The target is the 3-hydroxyacyl-[acyl-carrier-protein] dehydratase FabZ from Rickettsia africae: MIIDITEIMDWIPHRYPFLLVDRVLKIDPNKSITGIKNVTVNEPQFTGHFPARPVMPGVLMVEAMAQLAAVLVAKSLGSTKNKEVFLMTIENAKFRRIVQPGDTMYIHAVIDQQRANVWKFSSTVTVEGEIAAESKFTAMIKDKT

The starting antibody Fv, with heavy (HC) and light (LC) chains each numbered sequentially: VH: QVQLQESGPGLVKPSETLSLTCTVSGFSLDGSFWHWVRQAPGKGLEWLGVITTIGVTFYNTPFTSRLTISVDTSKNQFSLKLSSVTAADTAVYYCARTGEGQFDHWGQGTLVTVSS VL: EIVLTQSPDFQSVTPKEKVTITCRASQSVRNFLHWYQQKPDQSPKLLIKHASELASGIPSRFSGSGSGTDFTLTINSLEAEDAATYYCQQYDDFEWTFGQGTKLEIK

Predicted starting complex, target first:
Amino acid sequence: MIIDITEIMDWIPHRYPFLLVDRVLKIDPNKSITGIKNVTVNEPQFTGHFPARPVMPGVLMVEAMAQLAAVLVAKSLGSTKNKEVFLMTIENAKFRRIVQPGDTMYIHAVIDQQRANVWKFSSTVTVEGEIAAESKFTAMIKDKT
Amino acid sequence: QVQLQESGPGLVKPSETLSLTCTVSGFSLDGSFWHWVRQAPGKGLEWLGVITTIGVTFYNTPFTSRLTISVDTSKNQFSLKLSSVTAADTAVYYCARTGEGQFDHWGQGTLVTVSS
Amino acid sequence: EIVLTQSPDFQSVTPKEKVTITCRASQSVRNFLHWYQQKPDQSPKLLIKHASELASGIPSRFSGSGSGTDFTLTINSLEAEDAATYYCQQYDDFEWTFGQGTKLEIK
């Protein structure tokens, strides 16, 4: 285990109910990161999505990708705790499997391009080895004022 | 029936770029991982890298500086480019598919020889 | 990086005997360990998925067991056509790796 939740909270500002990464399993600075999000029935989105059948919203899977990518950027820049991360674009998103409580999302994100404070990523989420979601996205990383 | 077929030059000169294409028939590329795997003569299988239809790639660490995998969904094809080849890159190259992490479909393989 | 080490590298075997091949992972791969058969001049063929699940069309004399780091492929009554090289392969977190292979020959 490379990075647990308490350290993740040191690197990114996200908190309950909008912290969607539980653990980093592997990180290659300036290249890629792999982490997990355990999906459990007591998460707040399931009260509304959906009352009769809990289904992990696709957009929250993309948010999980972005939060994991933010950890990668923070670790790649070194001593840059307190960086703010803003999702600028989501591109070519595909949702291929229903994800539900009891599933563990394995999330992989790769830096495709970095130019100044703008970073482009490709990311895939798998559940039990199957692709559940994938997307490309762009984030702007800036110093917290 | 899913069929994968590798194509490309069987002979490549040292320091040049090895280039192969995998044509997939009977199945859409969408929703799967598409891989390149090679096997040097008399040696074991070596995973090179993978791509999805939206262009998500991951490369085996020794190859990250030389390897490019790309996809052309309009032709139902994905491709390999390996730059700066040496005799050590002589191998049978396979394209392959994984679904749940296992390689469930393989091409026939194509031998590429790196020689002057 | 996860390394898969197979044993033995080579084994000369008699038909109808039980054959056991092992695969050891350098760290846990849970049950995401798969086995392949490769005959000379052919592509690999999937035998066992997820450590113990027989792939479609594979004879029941093949079986797999194990989890975590230690895995076994068993051929309960060897047939002449089972002479081949066998590979284990793992996928756990976006890494696909193969063992070095085990070659079986018929005496």
């Amino acid at each position: 285990m490379i990075i647990d939740i308490t350290e993740i909270m040191d690197w990114i500002p996200h908190r309950y109910p909008f912290l969607l990464v539980d653990r980093v399993l592997k990180i290659d600075p300036n290249k890629s990161i792999t982490g997990i999000k355990n999906v459990t029935v007591n998460e707040p989105q399931f009260t509304g999505h959906f009352p009769a059948r809990p289904v992990m919203p696709g957009v929250l899977m993309v948010e999980a990708m972005a939060q994991l990518a933010a950890v990668l950027v923070a670790k790649s820049l070194g001593s840059t705790k307190n960086k703010e991360v803003f999702l600028m674009t989501i591109e070519n998103a595909k949702f291929r499997r229903i994800v539900q409580p009891g599933d563990t999302m394995y999330i992989h994100a790769v830096i495709d391009q970095q130019r100044a404070n703008v970073w482009k990523f490709s990311s895939t989420v798998t559940v039990e080895g199957e692709i559940a979601a994938e997307s490309k996205f762009t984030a702007m990383i800036k110093d917290k004022t | 029936q899913v069929q994968l077929q590798e194509s490309g030059p069987g002979l490549v000169k040292p320091s040049e770029t090895l280039s192969l294409t995998c044509t997939v028939s009977g199945f859409s590329l969408d929703g799967s991982f598409w891989h390149w795997v090679r096997q040097a003569p008399g040696k074991g299988l070596e995973w090179l890298g993978v791509i999805t239809t939206i262009g998500v790639t991951f490369y085996n660490t020794p190859f990250t500086s030389r390897l490019t995998i790309s996809v052309d969904t309009s032709k139902n094809q994905f491709s390999l480019k390996l730059s700066s080849v040496t005799a050590a890159d002589t191998a049978v190259y396979y394209c392959a598919r994984t679904g749940e992490g296992q390689f469930d479909h393989w091409g026939q393989g194509t031998l590429v020889t790196v020689s002057s | 990086e996860i390394v898969l080490t197979q044993s033995p590298d080579f084994q000369s075997v008699t038909p109808k005997e039980k054959v056991t091949i092992t695969c050891r992972a350098s760290q846990s791969v849970r049950n995401f360990l798969h086995w392949y058969q490769q005959k000379p001049d052919q592509s690999p063929k999937l035998l066992i998925k997820h450590a113990s699940e027989l792939a479609s069309g594979i004879p029941s004399r093949f079986s797999g067991s194990g989890s975590g780091t230690d895995f076994t492929l068993t051929i309960n009554s060897l047939e002449a056509e089972d002479a081949a090289t066998y590979y284990c392969q793992q996928y756990d977190d976006f890494e696909w790796t193969f063992g070095q292979g085990t070659k079986l020959e018929i005496k």

Every structure here, and every verdict on whether binding rises, falls or holds, comes from computation rather than measurement.

## HC S32D

Does HC S32D, in CDR-H1, improve affinity for the target? No, predicted affinity drops. The mutation trades a small hydroxyl for a negative charge, but neither this candidate nor the starting design can be placed reliably on FabZ, so contacts cannot tell us why. The start remains the baseline.

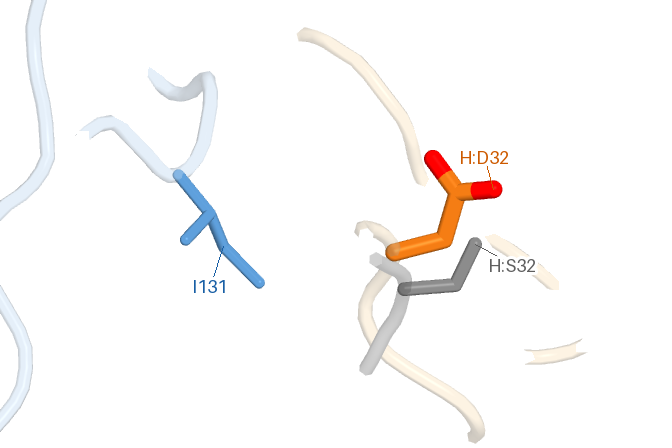
HC S32D near target Ile131, with the old side chain in gray, the new one in orange and target residues in blue. Here and below, any dashes link polar atoms that lie close in one sampled model; the text goes by what most predictions agree on, which may be fewer bonds.

## HC G55A

What's the call on HC G55A, in CDR-H2: keep, cut or indifferent? Cut; computed binding worsens. The binding mode is uncertain both before and after. Glycine allows backbone shapes that alanine resists, so the added methyl may strain the loop, though that is only a guess.

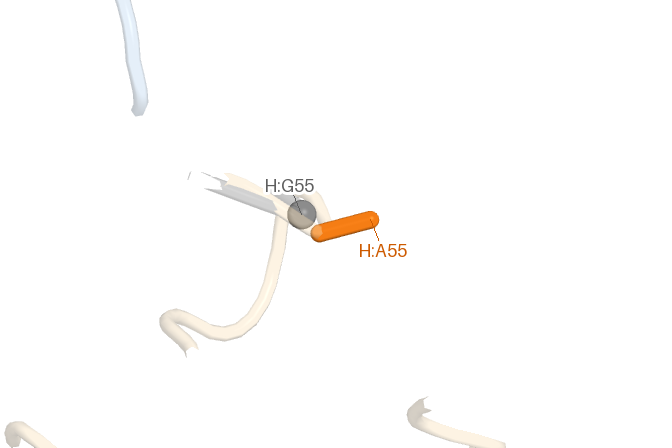
HC G55A, with the old binder laid onto the new pose and no target residue near enough to draw.

## LC D93A

Would skipping LC D93A, in CDR-L3, mean missing a better binder? Yes, it is predicted to bind far better. With LC Asp93 the model has no convincing arrangement for the complex; with Ala93 it has one, and the methyl rests against target Tyr106.

A carboxylate is costly to strip of water, so a small nonpolar group plausibly suits this aromatic neighbor much better. This candidate becomes the baseline.

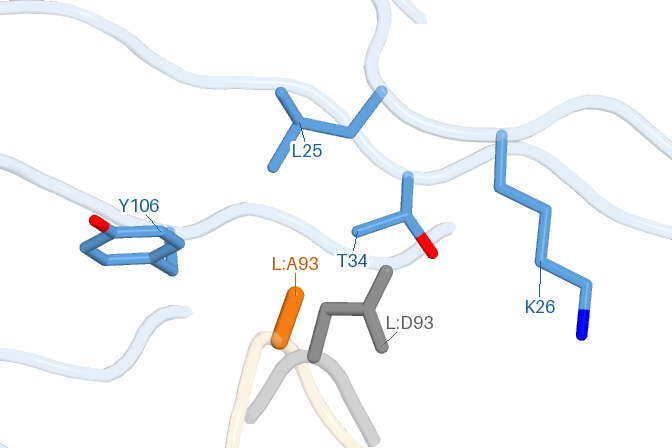
LC D93A among target Leu25, Lys26, Thr34 and Tyr106.

## HC D30W

Can HC D30W, in CDR-H1, raise affinity? No, predicted affinity falls sharply. HC Asp30 forms a salt bridge with target Arg96, and with tryptophan there the antibody no longer docks convincingly. Losing the charge pair, adding a bulky ring, or both could be responsible. The aspartate stays.

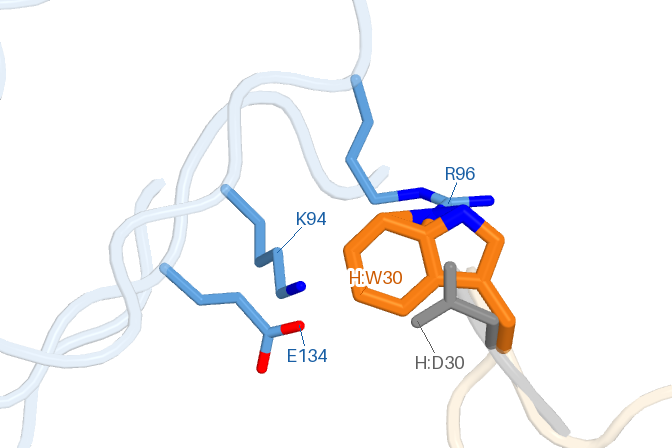
HC D30W with target Lys94, Arg96 and Glu134.

## HC E100H

Keep, cut or indifferent on HC E100H, in CDR-H3? Indifferent; modelled binding is about level. HC Glu100 lies against target Glu130, putting two negative charges close together. Histidine keeps the packing and replaces the repulsion with a hydrogen bond.

That sounds helpful, and the contacts don't explain why it isn't. Elsewhere, LC Arg30 takes over from LC Ala93 in packing against target Tyr106. The baseline is unchanged.

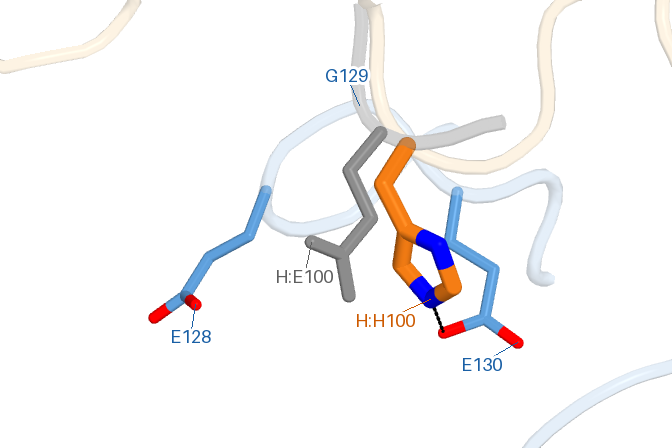
HC E100H beside target Glu128, Gly129 and Glu130.

## HC S32D and F58N

If we pass over HC S32D in CDR-H1 paired with HC F58N in CDR-H2, do we miss a better binder? No, predicted binding declines, so the pair is dropped. HC residue 32 only grazes target Ile131 in either form, and HC Asn58 sits against target His108 as the phenylalanine does.

Around them, HC Asp30 gains a salt bridge to target Lys94, while HC Ile54 and Val56 reach target Lys136 and Thr124, respectively. HC Phe33 leaves that threonine, and LC Arg30 loses its hydrogen bond to target Tyr106. S32D is a suspect given its earlier showing, but this candidate cannot separate the mutations.

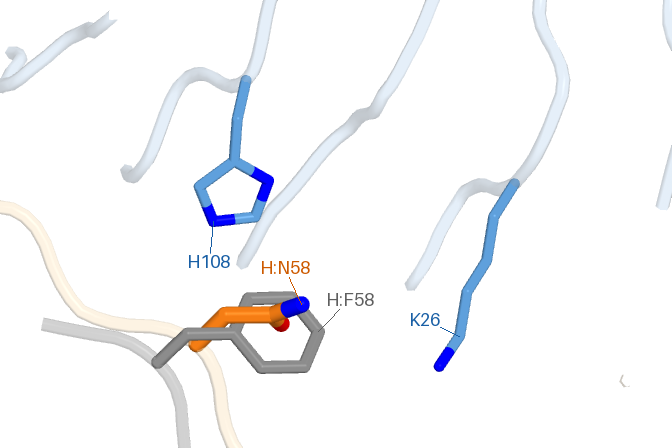
HC F58N with target Lys26 and His108.

## LC R30V

Is affinity any higher with LC R30V, in CDR-L1? No, it is predicted to be much lower. LC Arg30 hydrogen-bonds to target Tyr106, whereas the short, nonpolar valine finds no lasting partner.

The losses spread: LC Ala93 parts from target Tyr106, LC Phe32 from target Glu128, and HC Phe33 from target Thr124, although HC Thr52 gains packing against target Glu134. Arginine may help seat the light chain as a whole, and it is retained.

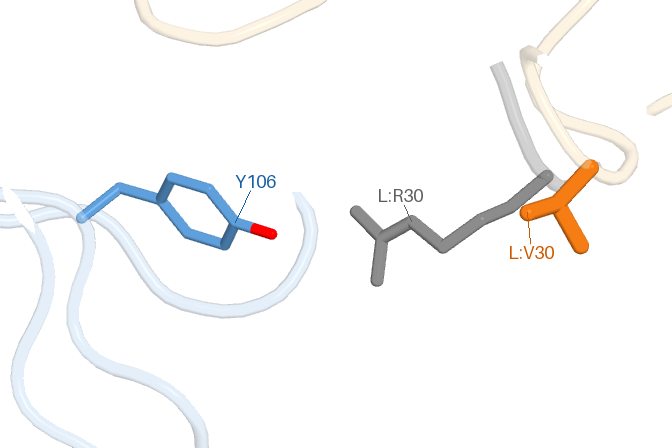
LC R30V next to target Tyr106.

## HC F33L

Should HC F33L, in CDR-H1, be kept, cut or shrugged off? Cut; computed binding weakens. The ring of HC Phe33 spans target Thr124, Thr126 and Ile131, while leucine reaches only Ile131.

New contacts from HC Asp30, Thr52 and Ile54 to target Lys94, Glu134 and Lys136, respectively, do not rescue the candidate. A broad, flat ring seems to cover these strands better than a smaller, branched side chain.

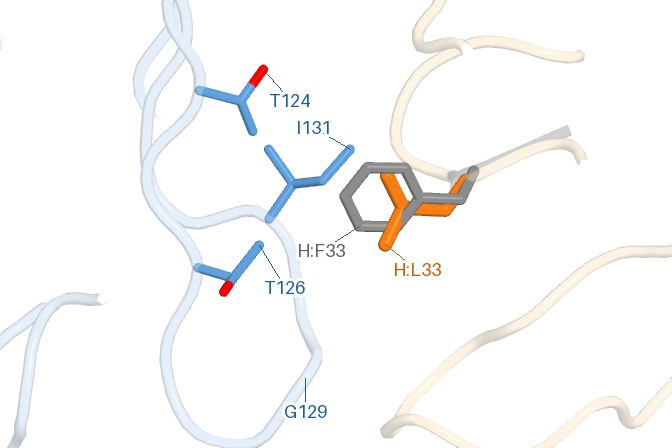
HC F33L facing target Thr124, Thr126, Gly129 and Ile131.

## LC A93M

Would leaving out LC A93M cost us a better binder? No, binding is expected to decline, and alanine stays. In CDR-L3, LC Met93 touches target Leu25 instead of Tyr106. LC Arg30 picks up packing against that tyrosine, while HC Phe33 loses target Thr124.

With both aspartate and methionine trailing alanine, this position appears to prefer a side chain that is small as well as nonpolar.

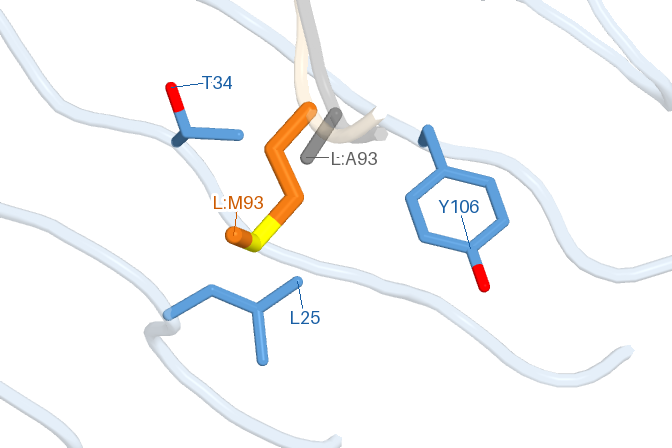
LC A93M among target Leu25, Thr34 and Tyr106.

## HC I54L

Does HC I54L, in CDR-H2, strengthen binding? No, predicted affinity goes down. Both isomers lie against target Asn92, Glu134 and Ser135, and leucine adds a backbone hydrogen bond to target Lys136. HC Asp30 also gains a salt bridge to target Lys94, and HC Thr52 meets target Glu134.

The visible loss is LC Ala93's contact with target Tyr106, so the contacts offer no clear explanation. Isoleucine, whose branching near the backbone may suit the loop, remains.

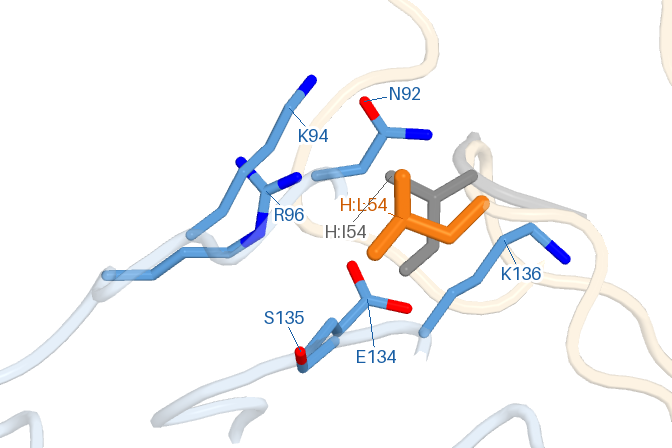
HC I54L with target Asn92, Glu134, Ser135, Lys136 and their neighbors.

## LC E95Y

Where does LC E95Y, in CDR-L3, land: keep, cut or indifferent? Indifferent; predicted binding hardly moves. LC Glu95 makes a salt bridge with target Lys26, and tyrosine substitutes a hydrogen bond and packing against the same lysine, perhaps a fair exchange.

HC Thr64 and LC Phe32 gain contacts with target Lys31 and Gly129, respectively, while HC Phe33 loses target Thr124. Target Tyr106 loses both its hydrogen bond from LC Arg30 and its packing with LC Ala93, suggesting that neither contact is indispensable. The baseline keeps glutamate.

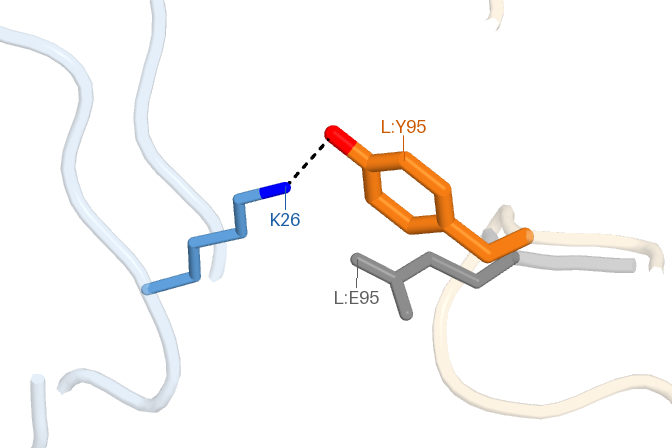
LC E95Y beside target Lys26.

## HC E100L and LC R30F

Suppose we drop the candidate combining HC E100L and LC R30F: is a better binder lost? No, its computed binding is far worse. In the baseline, HC Glu100 sits against target Glu130 and LC Arg30 hydrogen-bonds to target Tyr106. With hydrophobic residues at both CDR positions, no reliable complex emerges.

The result echoes LC R30V, which points toward the missing arginine, but the leucine may contribute too. Neither mutation goes forward.

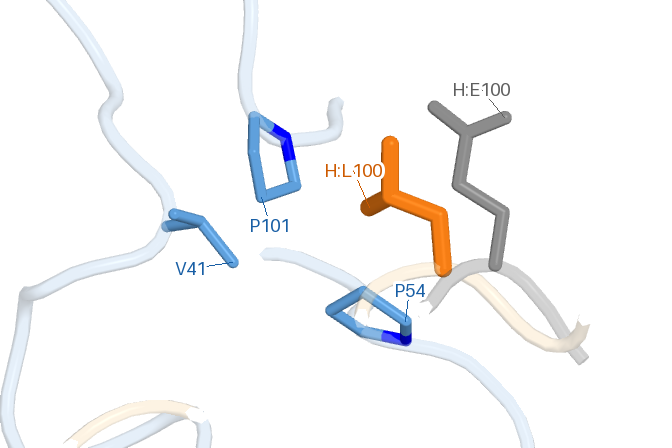
HC E100L, with the old binder laid onto the new pose and target Val41, Pro54 and Pro101 drawn.

## HC T53S and E100K

Do HC T53S in CDR-H2 and HC E100K in CDR-H3 together improve affinity? Yes, predicted affinity rises. HC Ser53 preserves threonine's hydrogen bond to target Arg96. HC Lys100 still rests against target Glu130, now without the like-charge pairing, and HC Thr52 gains packing against target Glu134.

Charge relief is an appealing explanation, but histidine also removes the repulsion and brings no gain. The positive charge, the slimmer serine or both may matter. Both mutations join LC D93A in the baseline.

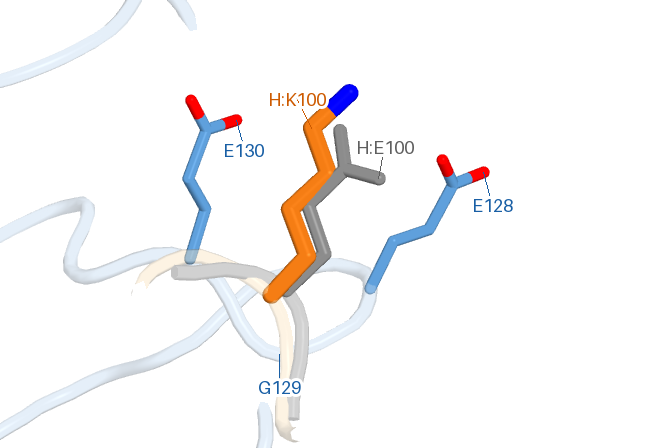
HC E100K beside target Glu128, Gly129 and Glu130.

## HC T52F

What's the verdict on HC T52F, in CDR-H2: keep, cut or indifferent? Cut; modelled binding is much worse. HC Thr52 both touches and hydrogen-bonds to target Glu134. Phenylalanine spreads across target Thr124, Ile131 and Glu134, but has no hydroxyl to offer the carboxylate.

HC Phe33 also loses target Ile131, as though crowded out. HC Ile54 reaches target Lys136 and HC Asp30 pairs with target Lys94, but that aspartate now lies near the like charge of target Glu134. A small polar residue appears to fit better.

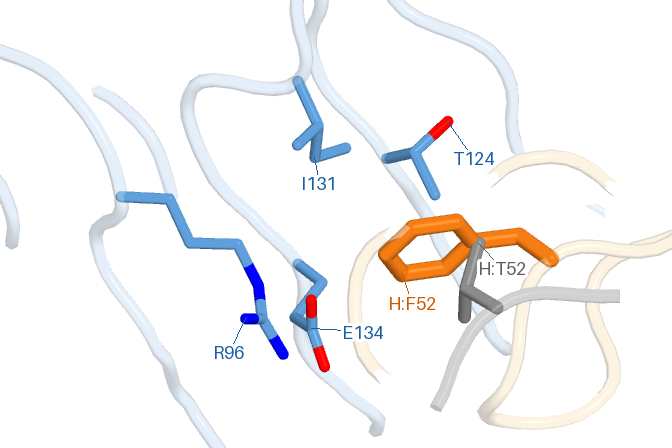
HC T52F among target Arg96, Thr124, Ile131 and Glu134.

## HC G99E and K100R

Would setting aside the CDR-H3 pair HC G99E and K100R mean overlooking a better binder? No, predicted binding declines. HC Gly99 only brushes target Gly129 and Glu130, whereas glutamate brings a negative charge close to Glu130. HC Arg100 keeps lysine's packing with that residue and adds a salt bridge.

Farther away, the bridge from HC Asp30 to target Arg96 disappears, as does packing of HC Thr52 with target Glu134 and LC Phe94 with target Thr34. HC Val56 gains target Thr124. Repulsion or lost glycine flexibility may shift the interface, though neither mutation is isolated here. The baseline stands.

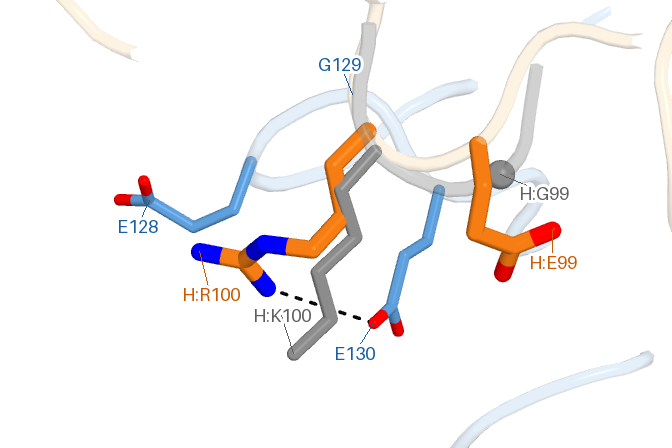
HC G99E and K100R with target Glu128, Gly129 and Glu130.

## HC F58N

Does HC F58N on its own improve the baseline's affinity? Yes, computed affinity improves, and the mutation is carried forward. Like phenylalanine, HC Asn58 lies against target His108. HC Val56 now reaches target Thr124, and HC Asp30 adds a salt bridge to target Lys94.

The smaller, polar side chain may let CDR-H2 settle more comfortably, although both new contacts also occur in candidates that fare worse. The earlier decline alongside HC S32D probably reflects that aspartate, with the caveat that the baseline has since changed.

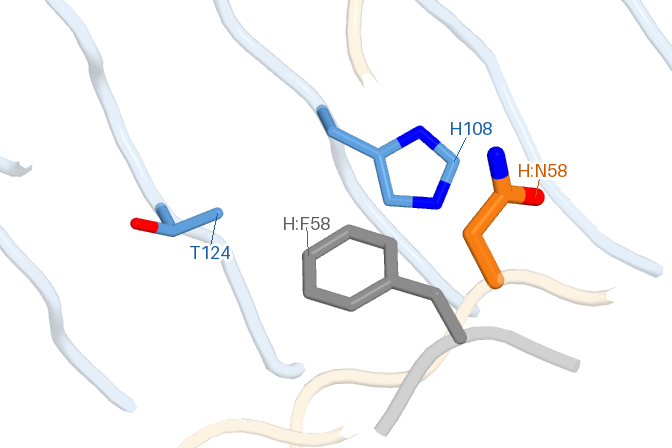
HC F58N with target His108 and Thr124.

## HC K100R

And HC K100R alone: keep, cut or indifferent? Indifferent; predicted binding is essentially flat, so lysine stays. Either side chain lies against target Glu130, and this time arginine forms no salt bridge. HC Thr64 gains a backbone hydrogen bond to target Lys31, while LC Tyr91 loses touch with target Gly129.

The two positive residues look interchangeable in this part of CDR-H3, making HC G99E the likely cause of the earlier pair's decline.

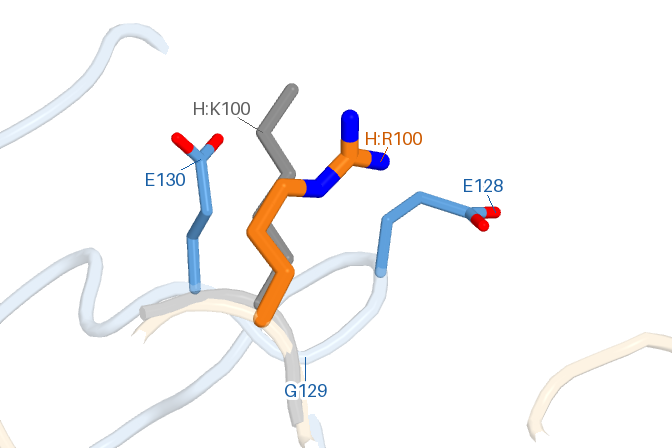
HC K100R beside target Glu128, Gly129 and Glu130.

## What the predictions favor

The best design carries LC D93A with HC T53S, F58N and E100K, and is predicted to bind far better than the start: VH: QVQLQESGPGLVKPSETLSLTCTVSGFSLDGSFWHWVRQAPGKGLEWLGVITSIGVTNYNTPFTSRLTISVDTSKNQFSLKLSSVTAADTAVYYCARTGKGQFDHWGQGTLVTVSS VL: EIVLTQSPDFQSVTPKEKVTITCRASQSVRNFLHWYQQKPDQSPKLLIKHASELASGIPSRFSGSGSGTDFTLTINSLEAEDAATYYCQQYDAFEWTFGQGTKLEIK

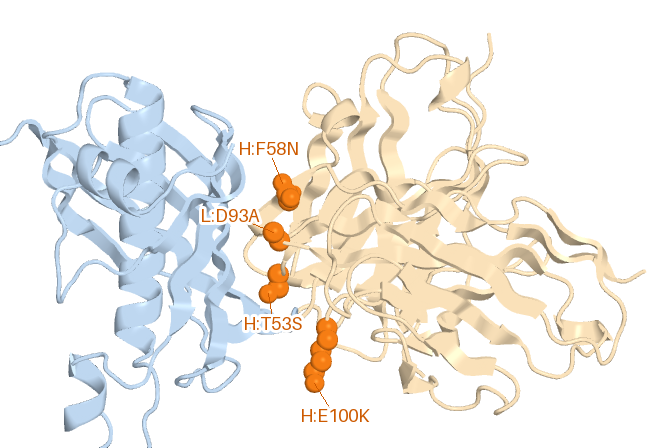
The whole final complex, with the target in pale blue, the binder in pale orange and side chains that differ from the start as orange spheres.

On FabZ's strands, the predictions favor aromatic packing with compact neighbors. HC Phe33 covers target Thr126 and Ile131, and LC Phe94, never varied here, spans target Thr34, Tyr106 through His108, Thr124 and Thr126. Small, nonpolar LC Ala93 beside target Tyr106 gives the largest predicted gain. In CDR-H2, the preferences are HC Thr52's hydroxyl at target Glu134, HC Ile54 along target Glu134 and Ser135, and HC Asn58 against target His108.

Around that core, they favor complementary charge: HC Asp30 with target Lys94 and Arg96, and lysine or arginine at HC 100 by target Glu130, although lysine's gain is seen only together with HC T53S. Target Lys26 accepts glutamate or tyrosine at LC 95. LC 30 does best as arginine, even though it is not among the final model's main contacts.

The predictions argue against acidic residues at HC 32, HC 99 and LC 93, large rings at HC 30 and 52, and hydrophobic replacements for LC Arg30. Even modest changes of shape are disfavored at HC Phe33, Ile54 and Gly55.